# Designing a minibinder for a HicB-like antitoxin

A tyrosine sits on a strand of the target, with acidic residues to either side and a partly hydrophobic helix nearby. The target is a HicB-like antitoxin domain-containing protein from Candidatus Roizmanbacteria, and the binder is an 83-residue helical miniprotein.

Target sequence: MLKRSEKVAQYDLTIKIEPQKDGGYLALCPEWSDCYAQGDTVDEAVLEITSVAQSLIDLYKEEGLEIPLKVKSKVNIANLFSIPIISTA

Starting binder: SILEFFERLAREISIAMNEEDKEKAEEVGELMRKMDEEHYFRIKKILDELFKKHSDRDIRRKINILQSIAPLRYRLKKEEEEQ

Structure prediction before any mutation:
């Protein structure tokens, strides 16, 4: 769907992984409370939150809402990850 | 729209489910239209139950998305009522 005439925005998604009481993992974004996902493994939770983030970005843009993500982040904290999320501007 | 997107995802997961779970997935779509506090908690409960019962990656991915946009829909719905 991307066209060369469109500006591409990149977002860094900072992720925190927490084990859940009933098993599995929760991936969450401290900067963006709507953005979280579950998985049976850490790898699954990470993959799922990236998918969730893409959907939320699309919906936020449709609704005219500001996306509370930094374009790039250099802050590294234990159990935090940054994943590039690409969308058309 | 958020509602149309949510309803489409709820329908997609319902097609892949047994009859009992299909009814629950369809209920989520209906509750999303009304979205008061009681409906919001009901949606969260149903989605959590469905997530735990299903191991198919595609279904779980869609449930994760629904779980994330439900609070967004709830917040926007309340803001419209306070306009």

Every structure and effect described here comes from computation, not measurement. The binder starts with helix 4 lying along the site and helix 1 touching target L59.

## I15E and R61T

Before I order this mutant, does it bind better or worse than the starting design? Better; predicted binding improves, and both substitutions are kept.

On binder helix 4, R61 forms a salt bridge with target E48, whereas the shorter T61 makes a hydrogen bond. Binder N64 now also bonds to E48, and binder I65 meets target S55, so threonine may let the helix settle closer. Position 15, on helix 1, makes no lasting contact either way, but its share cannot be separated.

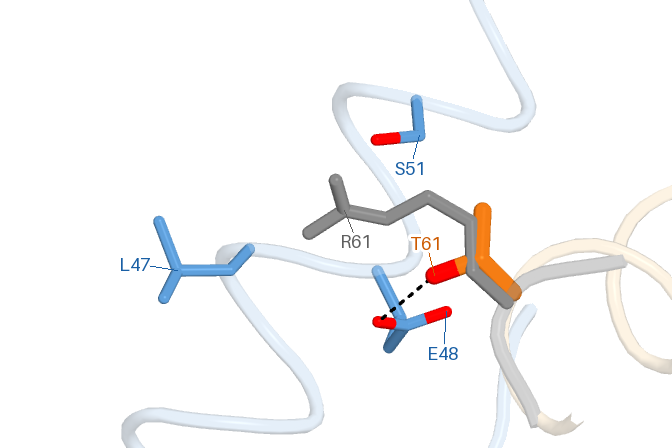
R61T near target L47, E48 and S51, with the old side chain gray, the new one orange and target residues blue. Only one of the repeated predictions is pictured each time, with dashes for its possible hydrogen bonds; some don't hold up in repeat predictions, and the text doesn't count them.

## F51S

Is F51S a gain-of-affinity substitution? No, it reduces predicted affinity, so F51 stays.

This phenylalanine on binder helix 3 rests against target Q38 and G39. Serine loses those contacts, probably because it is too short, and binder Q67 loses its hydrogen bond to Q38.

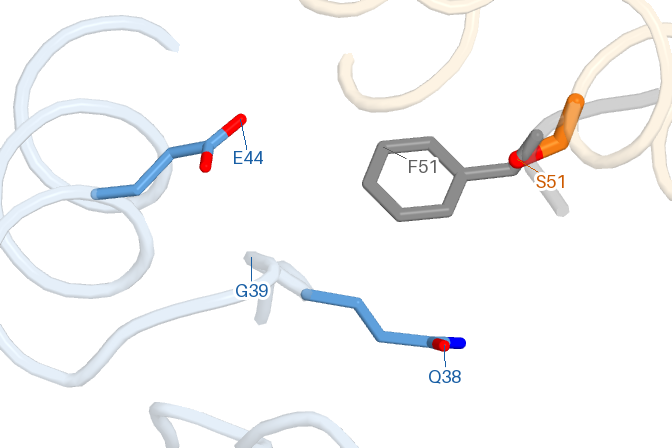
F51S beside target Q38, G39 and E44.

## K52S

Would K52S make the binder better? Probably not; it looks unchanged, and is not kept.

Serine removes the salt bridge from binder helix 3 to target D22. That loop contact seems dispensable, perhaps because water competes well for exposed charges.

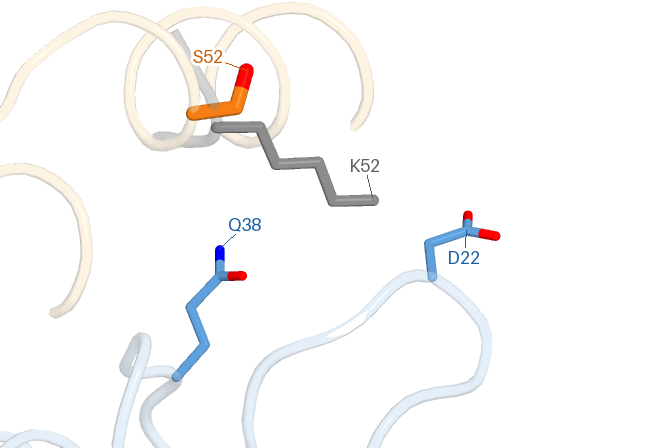
K52S with target D22 and Q38.

## F5I and N64D

How would F5I with N64D change engagement with the target? It greatly weakens predicted engagement, and both are dropped.

On binder helix 4, D64 keeps asparagine's contacts with target A37 and the Q38 backbone, but replaces the hydrogen bond to target E48 with a like charge. On helix 1, I5 still touches target L59 but loses S55. Binder Q67 also releases target Q38. Repulsion is a plausible cause, though neither substitution is tested alone.

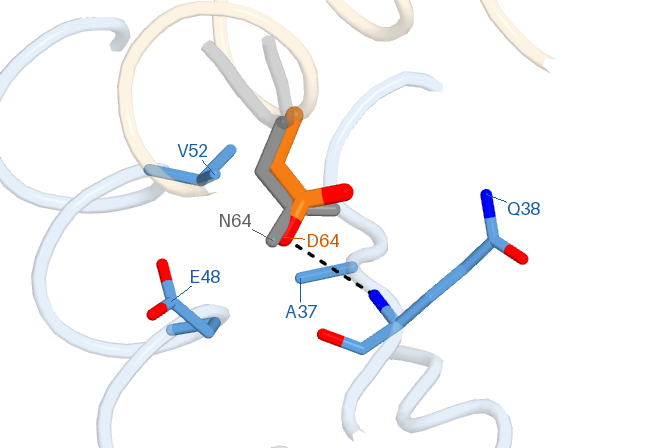
N64D among target A37, Q38, E48 and V52.

## F51R

Does F51R improve binding? No, it is predicted to be roughly neutral, so F51 remains.

Arginine loses target G39 but lies against Q38 and hydrogen-bonds to it. Together with the serine result, this suggests that reach matters more here than an aromatic ring.

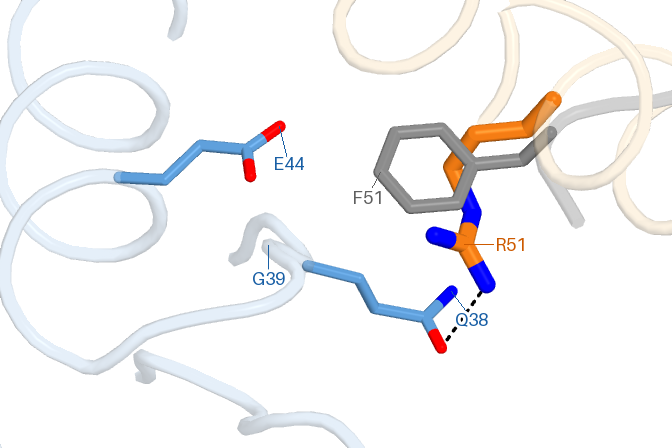
F51R beside target Q38, G39 and E44.

## R60Y

If I order R60Y, should I expect better or worse binding than the running best? Far worse; predicted binding drops sharply, and R60 stays.

From binder helix 4, R60 forms salt bridges with target D40 and E44. Tyrosine is bulky and uncharged, a likely mismatch for this acidic patch. The mutant cannot be placed reliably, so its contacts are unknown.

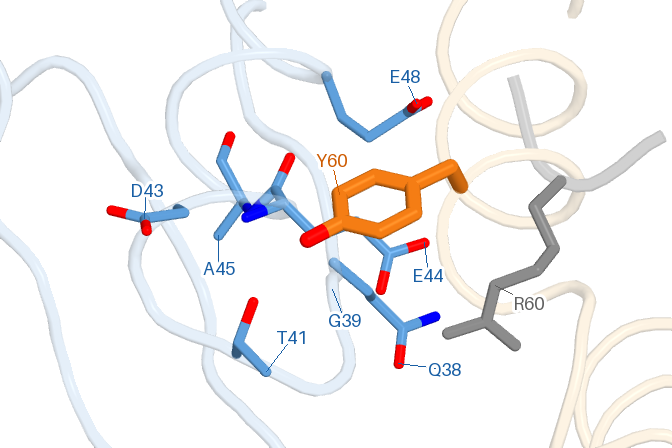
R60Y laid onto the earlier design's pose, near target Q38, G39, E44 and E48.

## I2Y, R60K and N64Y

Do I2Y, R60K and N64Y together give a gain of affinity? No, they greatly reduce predicted affinity, and none is kept.

Again the binder's position is uncertain. I2, on helix 1, only grazes target L59, E62 and E63 beforehand. Lysine keeps the charge at 60 but has less reach, while tyrosine may crowd the space N64 occupies between target A37, Q38 and E48. No single substitution can be blamed.

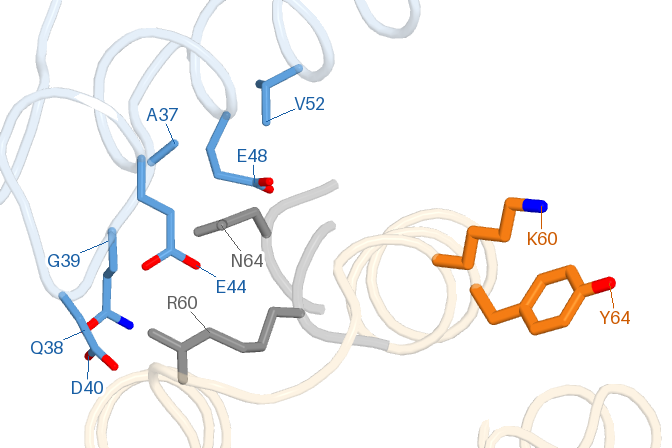
N64Y and R60K laid onto the earlier design's pose, near target A37, Q38, D40, E44 and E48.

## P71S

Would P71S make the binder better? Probably, yes; the prediction improves, and this becomes the running best.

Serine keeps proline's contact from binder helix 4 to target D34 and adds a hydrogen bond. Binder L72 gains target D34 and L65, although binder S1 loses a backbone bond to target E62. Proline disrupts helical hydrogen bonding, so its removal may also steady the helix.

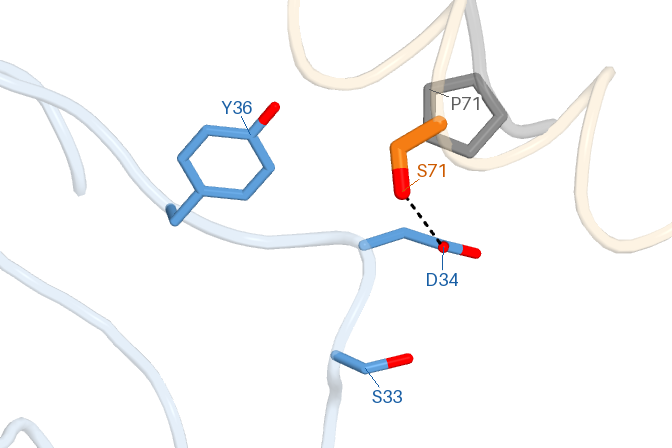
P71S with target S33, D34 and Y36.

## D48T

How would D48T change engagement? It leaves predicted engagement about the same, and D48 is retained.

On binder helix 3, a hydrogen bond to target Q38 fades to a slight touch. Binder Q67 loses its bond to Q38 too, while binder S1 gains a backbone bond to target E63. Neither bond to Q38 appears essential.

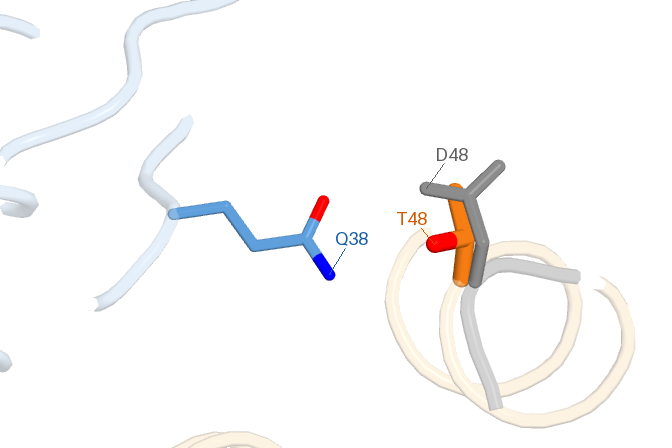
D48T next to target Q38.

## F5Y, E20K and E23K

Do F5Y, E20K and E23K improve binding? No, the set is roughly neutral in the prediction and is left out.

Tyrosine preserves the ring that binder position 5 sets against target L59. Both charge reversals lie on binder helix 2, without lasting target contacts before or after.

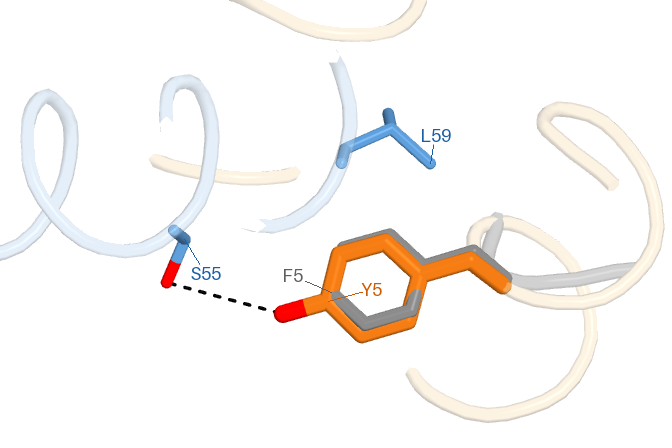
F5Y with target S55 and L59.

## S55K

I am considering ordering S55K; does it bind better or worse than the running best? Neither; predicted binding is about the same, so the serine stays.

Lysine reaches from a binder loop to form a new salt bridge with target D40. It may add little because binder R60 already pairs with that aspartate.

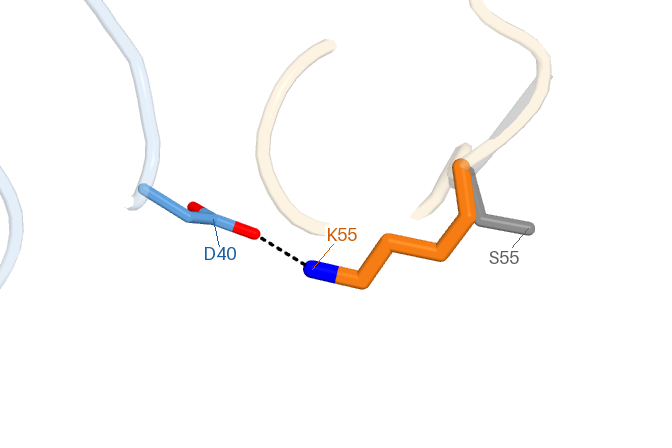
S55K with target D40.

## E38G, K44Q and I69V

Is the combination of E38G, K44Q and I69V a gain for affinity? Yes, predicted affinity improves, and all three are carried forward.

On binder helix 3, Q44 hydrogen-bonds to target Y36 where lysine had no stable partner, while position 38 stays out of contact. On helix 4, the smaller V69 keeps isoleucine's contact with target L59. Binder Q67 and S1 gain backbone bonds to target Y36 and E63, respectively, and binder I2 leaves L59. The bonds to Y36 may explain the gain, but the credit belongs to the group.

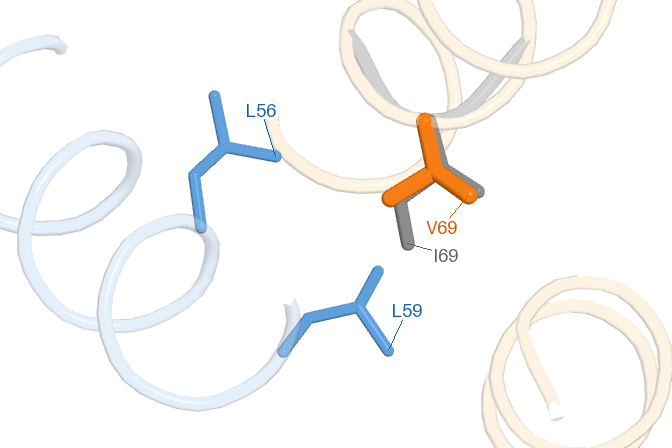
I69V with target L56 and L59.

## R75K and L76F

Would R75K with L76F make the binder better? Probably not; it looks worse, and both are discarded.

Late in binder helix 4, K75 keeps the salt bridge to target D34 but trades arginine's hydrogen bond with target Y60 for one with S33. F76 presses on target L65, which L76 only brushes, while binder L72 loses that contact. Either exchange could be the cost.

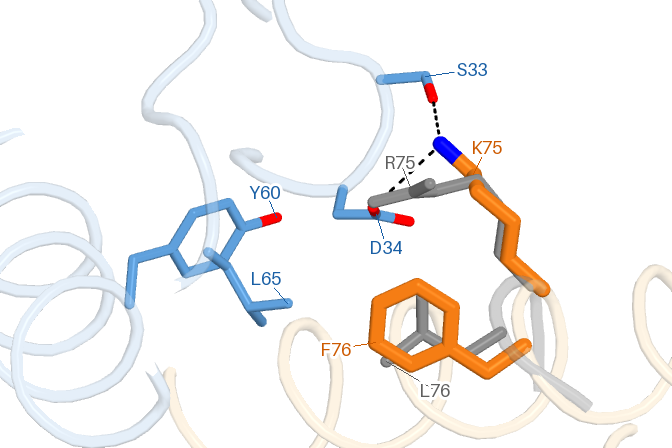
R75K and L76F with target S33, D34, Y60 and L65.

## Y40S, Q67Y and R75E

How would Y40S, Q67Y and R75E change engagement? They weaken predicted engagement and are not kept.

Binder E75 loses the bonds to target D34 and Y60 and brings a negative charge toward the aspartate. Binder Y67 lies against target Y36 and Q38, still bonding to Q38 but losing the backbone bond to Y36. On helix 3, S40 gives up a faint contact with Y36. Binder Q44 also releases Y36, and binder L72 leaves D34. The charge reversal is one suspect among several.

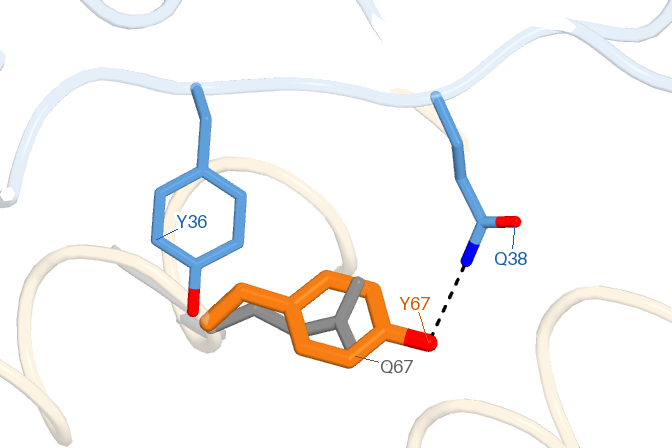
Q67Y with target Y36 and Q38.

## F51L

Does F51L improve binding? No, it is computed to be roughly neutral, and F51 stays.

Leucine, like arginine, loses target G39 but still covers Q38. That contact seems sufficient, since only serine, which misses it, fares worse.

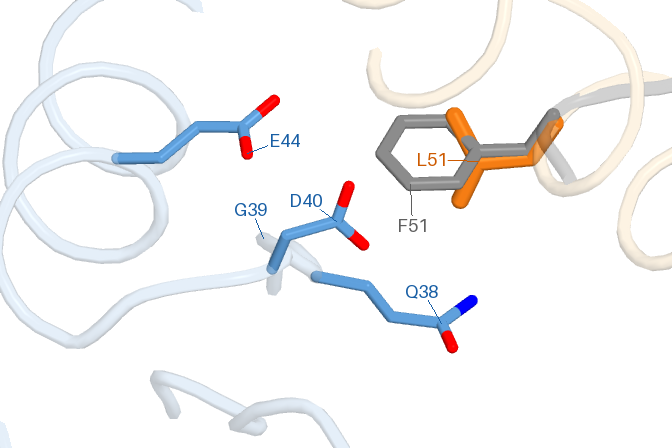
F51L near target Q38, G39, D40 and E44.

## F5E, S68L and L72F

Would an order of F5E, S68L and L72F get me better or worse binding than the running best? Much worse; predicted binding falls steeply, and none is adopted.

Binder E5 loses target L59. On helix 4, S68 hydrogen-bonds to the backbone of target D34 and Y36 and touches L56; leucine cannot make those bonds and instead meets target C35, Y36 and V52. Binder F72 keeps target Y60 and L65 and adds L59 and E63, but leaves D34. Binder Q44 and Q67 lose their bonds to Y36. The added bulk may push the helix off the strand, though the substitutions are not separated.

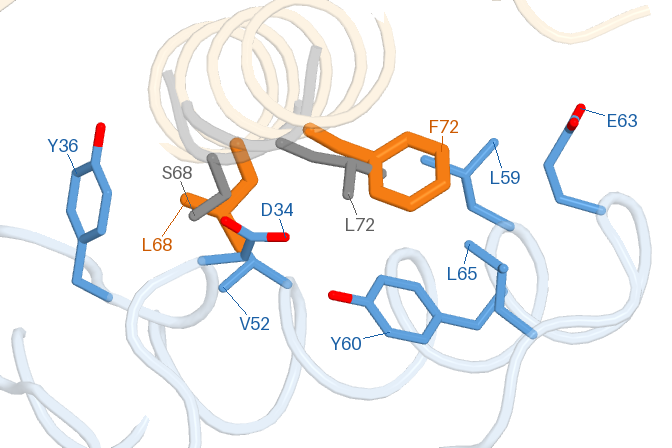
S68L and L72F among target D34, Y36, V52, L59, Y60 and L65.

## What the target wants

The best design carries I15E, E38G, K44Q, R61T, I69V and P71S. It is predicted to bind far better than the start, with a confidently modelled interface.

Final binder: SILEFFERLAREISEAMNEEDKEKAEEVGELMRKMDEGHYFRIQKILDELFKKHSDRDIRTKINILQSVASLRYRLKKEEEEQ

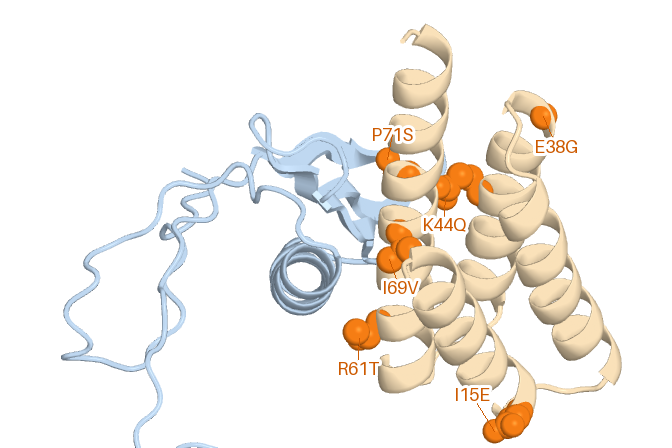
The final complex, with the target pale blue, the binder pale orange and side chains that differ from the start as orange spheres.

The predictions favor an interface carried by binder helix 4, with arginines at 60 and 75 facing target D40, E44 and D34. They favor neutral hydrogen-bonding side chains along the strand and its acidic neighbors: binder T61, N64, Q67, S68 and S71, supported by Q44. Binder F5, I65, V69 and L72 cover the hydrophobic patch around target V52, L59 and Y60. Binder position 51 appears to need enough length to reach target Q38, while salt bridges from 52 and 55 matter little.

The predictions disfavor tyrosine at binder 60, serine at 51 and proline at 71. Acidic residues at 64 or 75 and extra bulk at 64, 68 or 72 also look risky, although that evidence comes only from combined substitutions.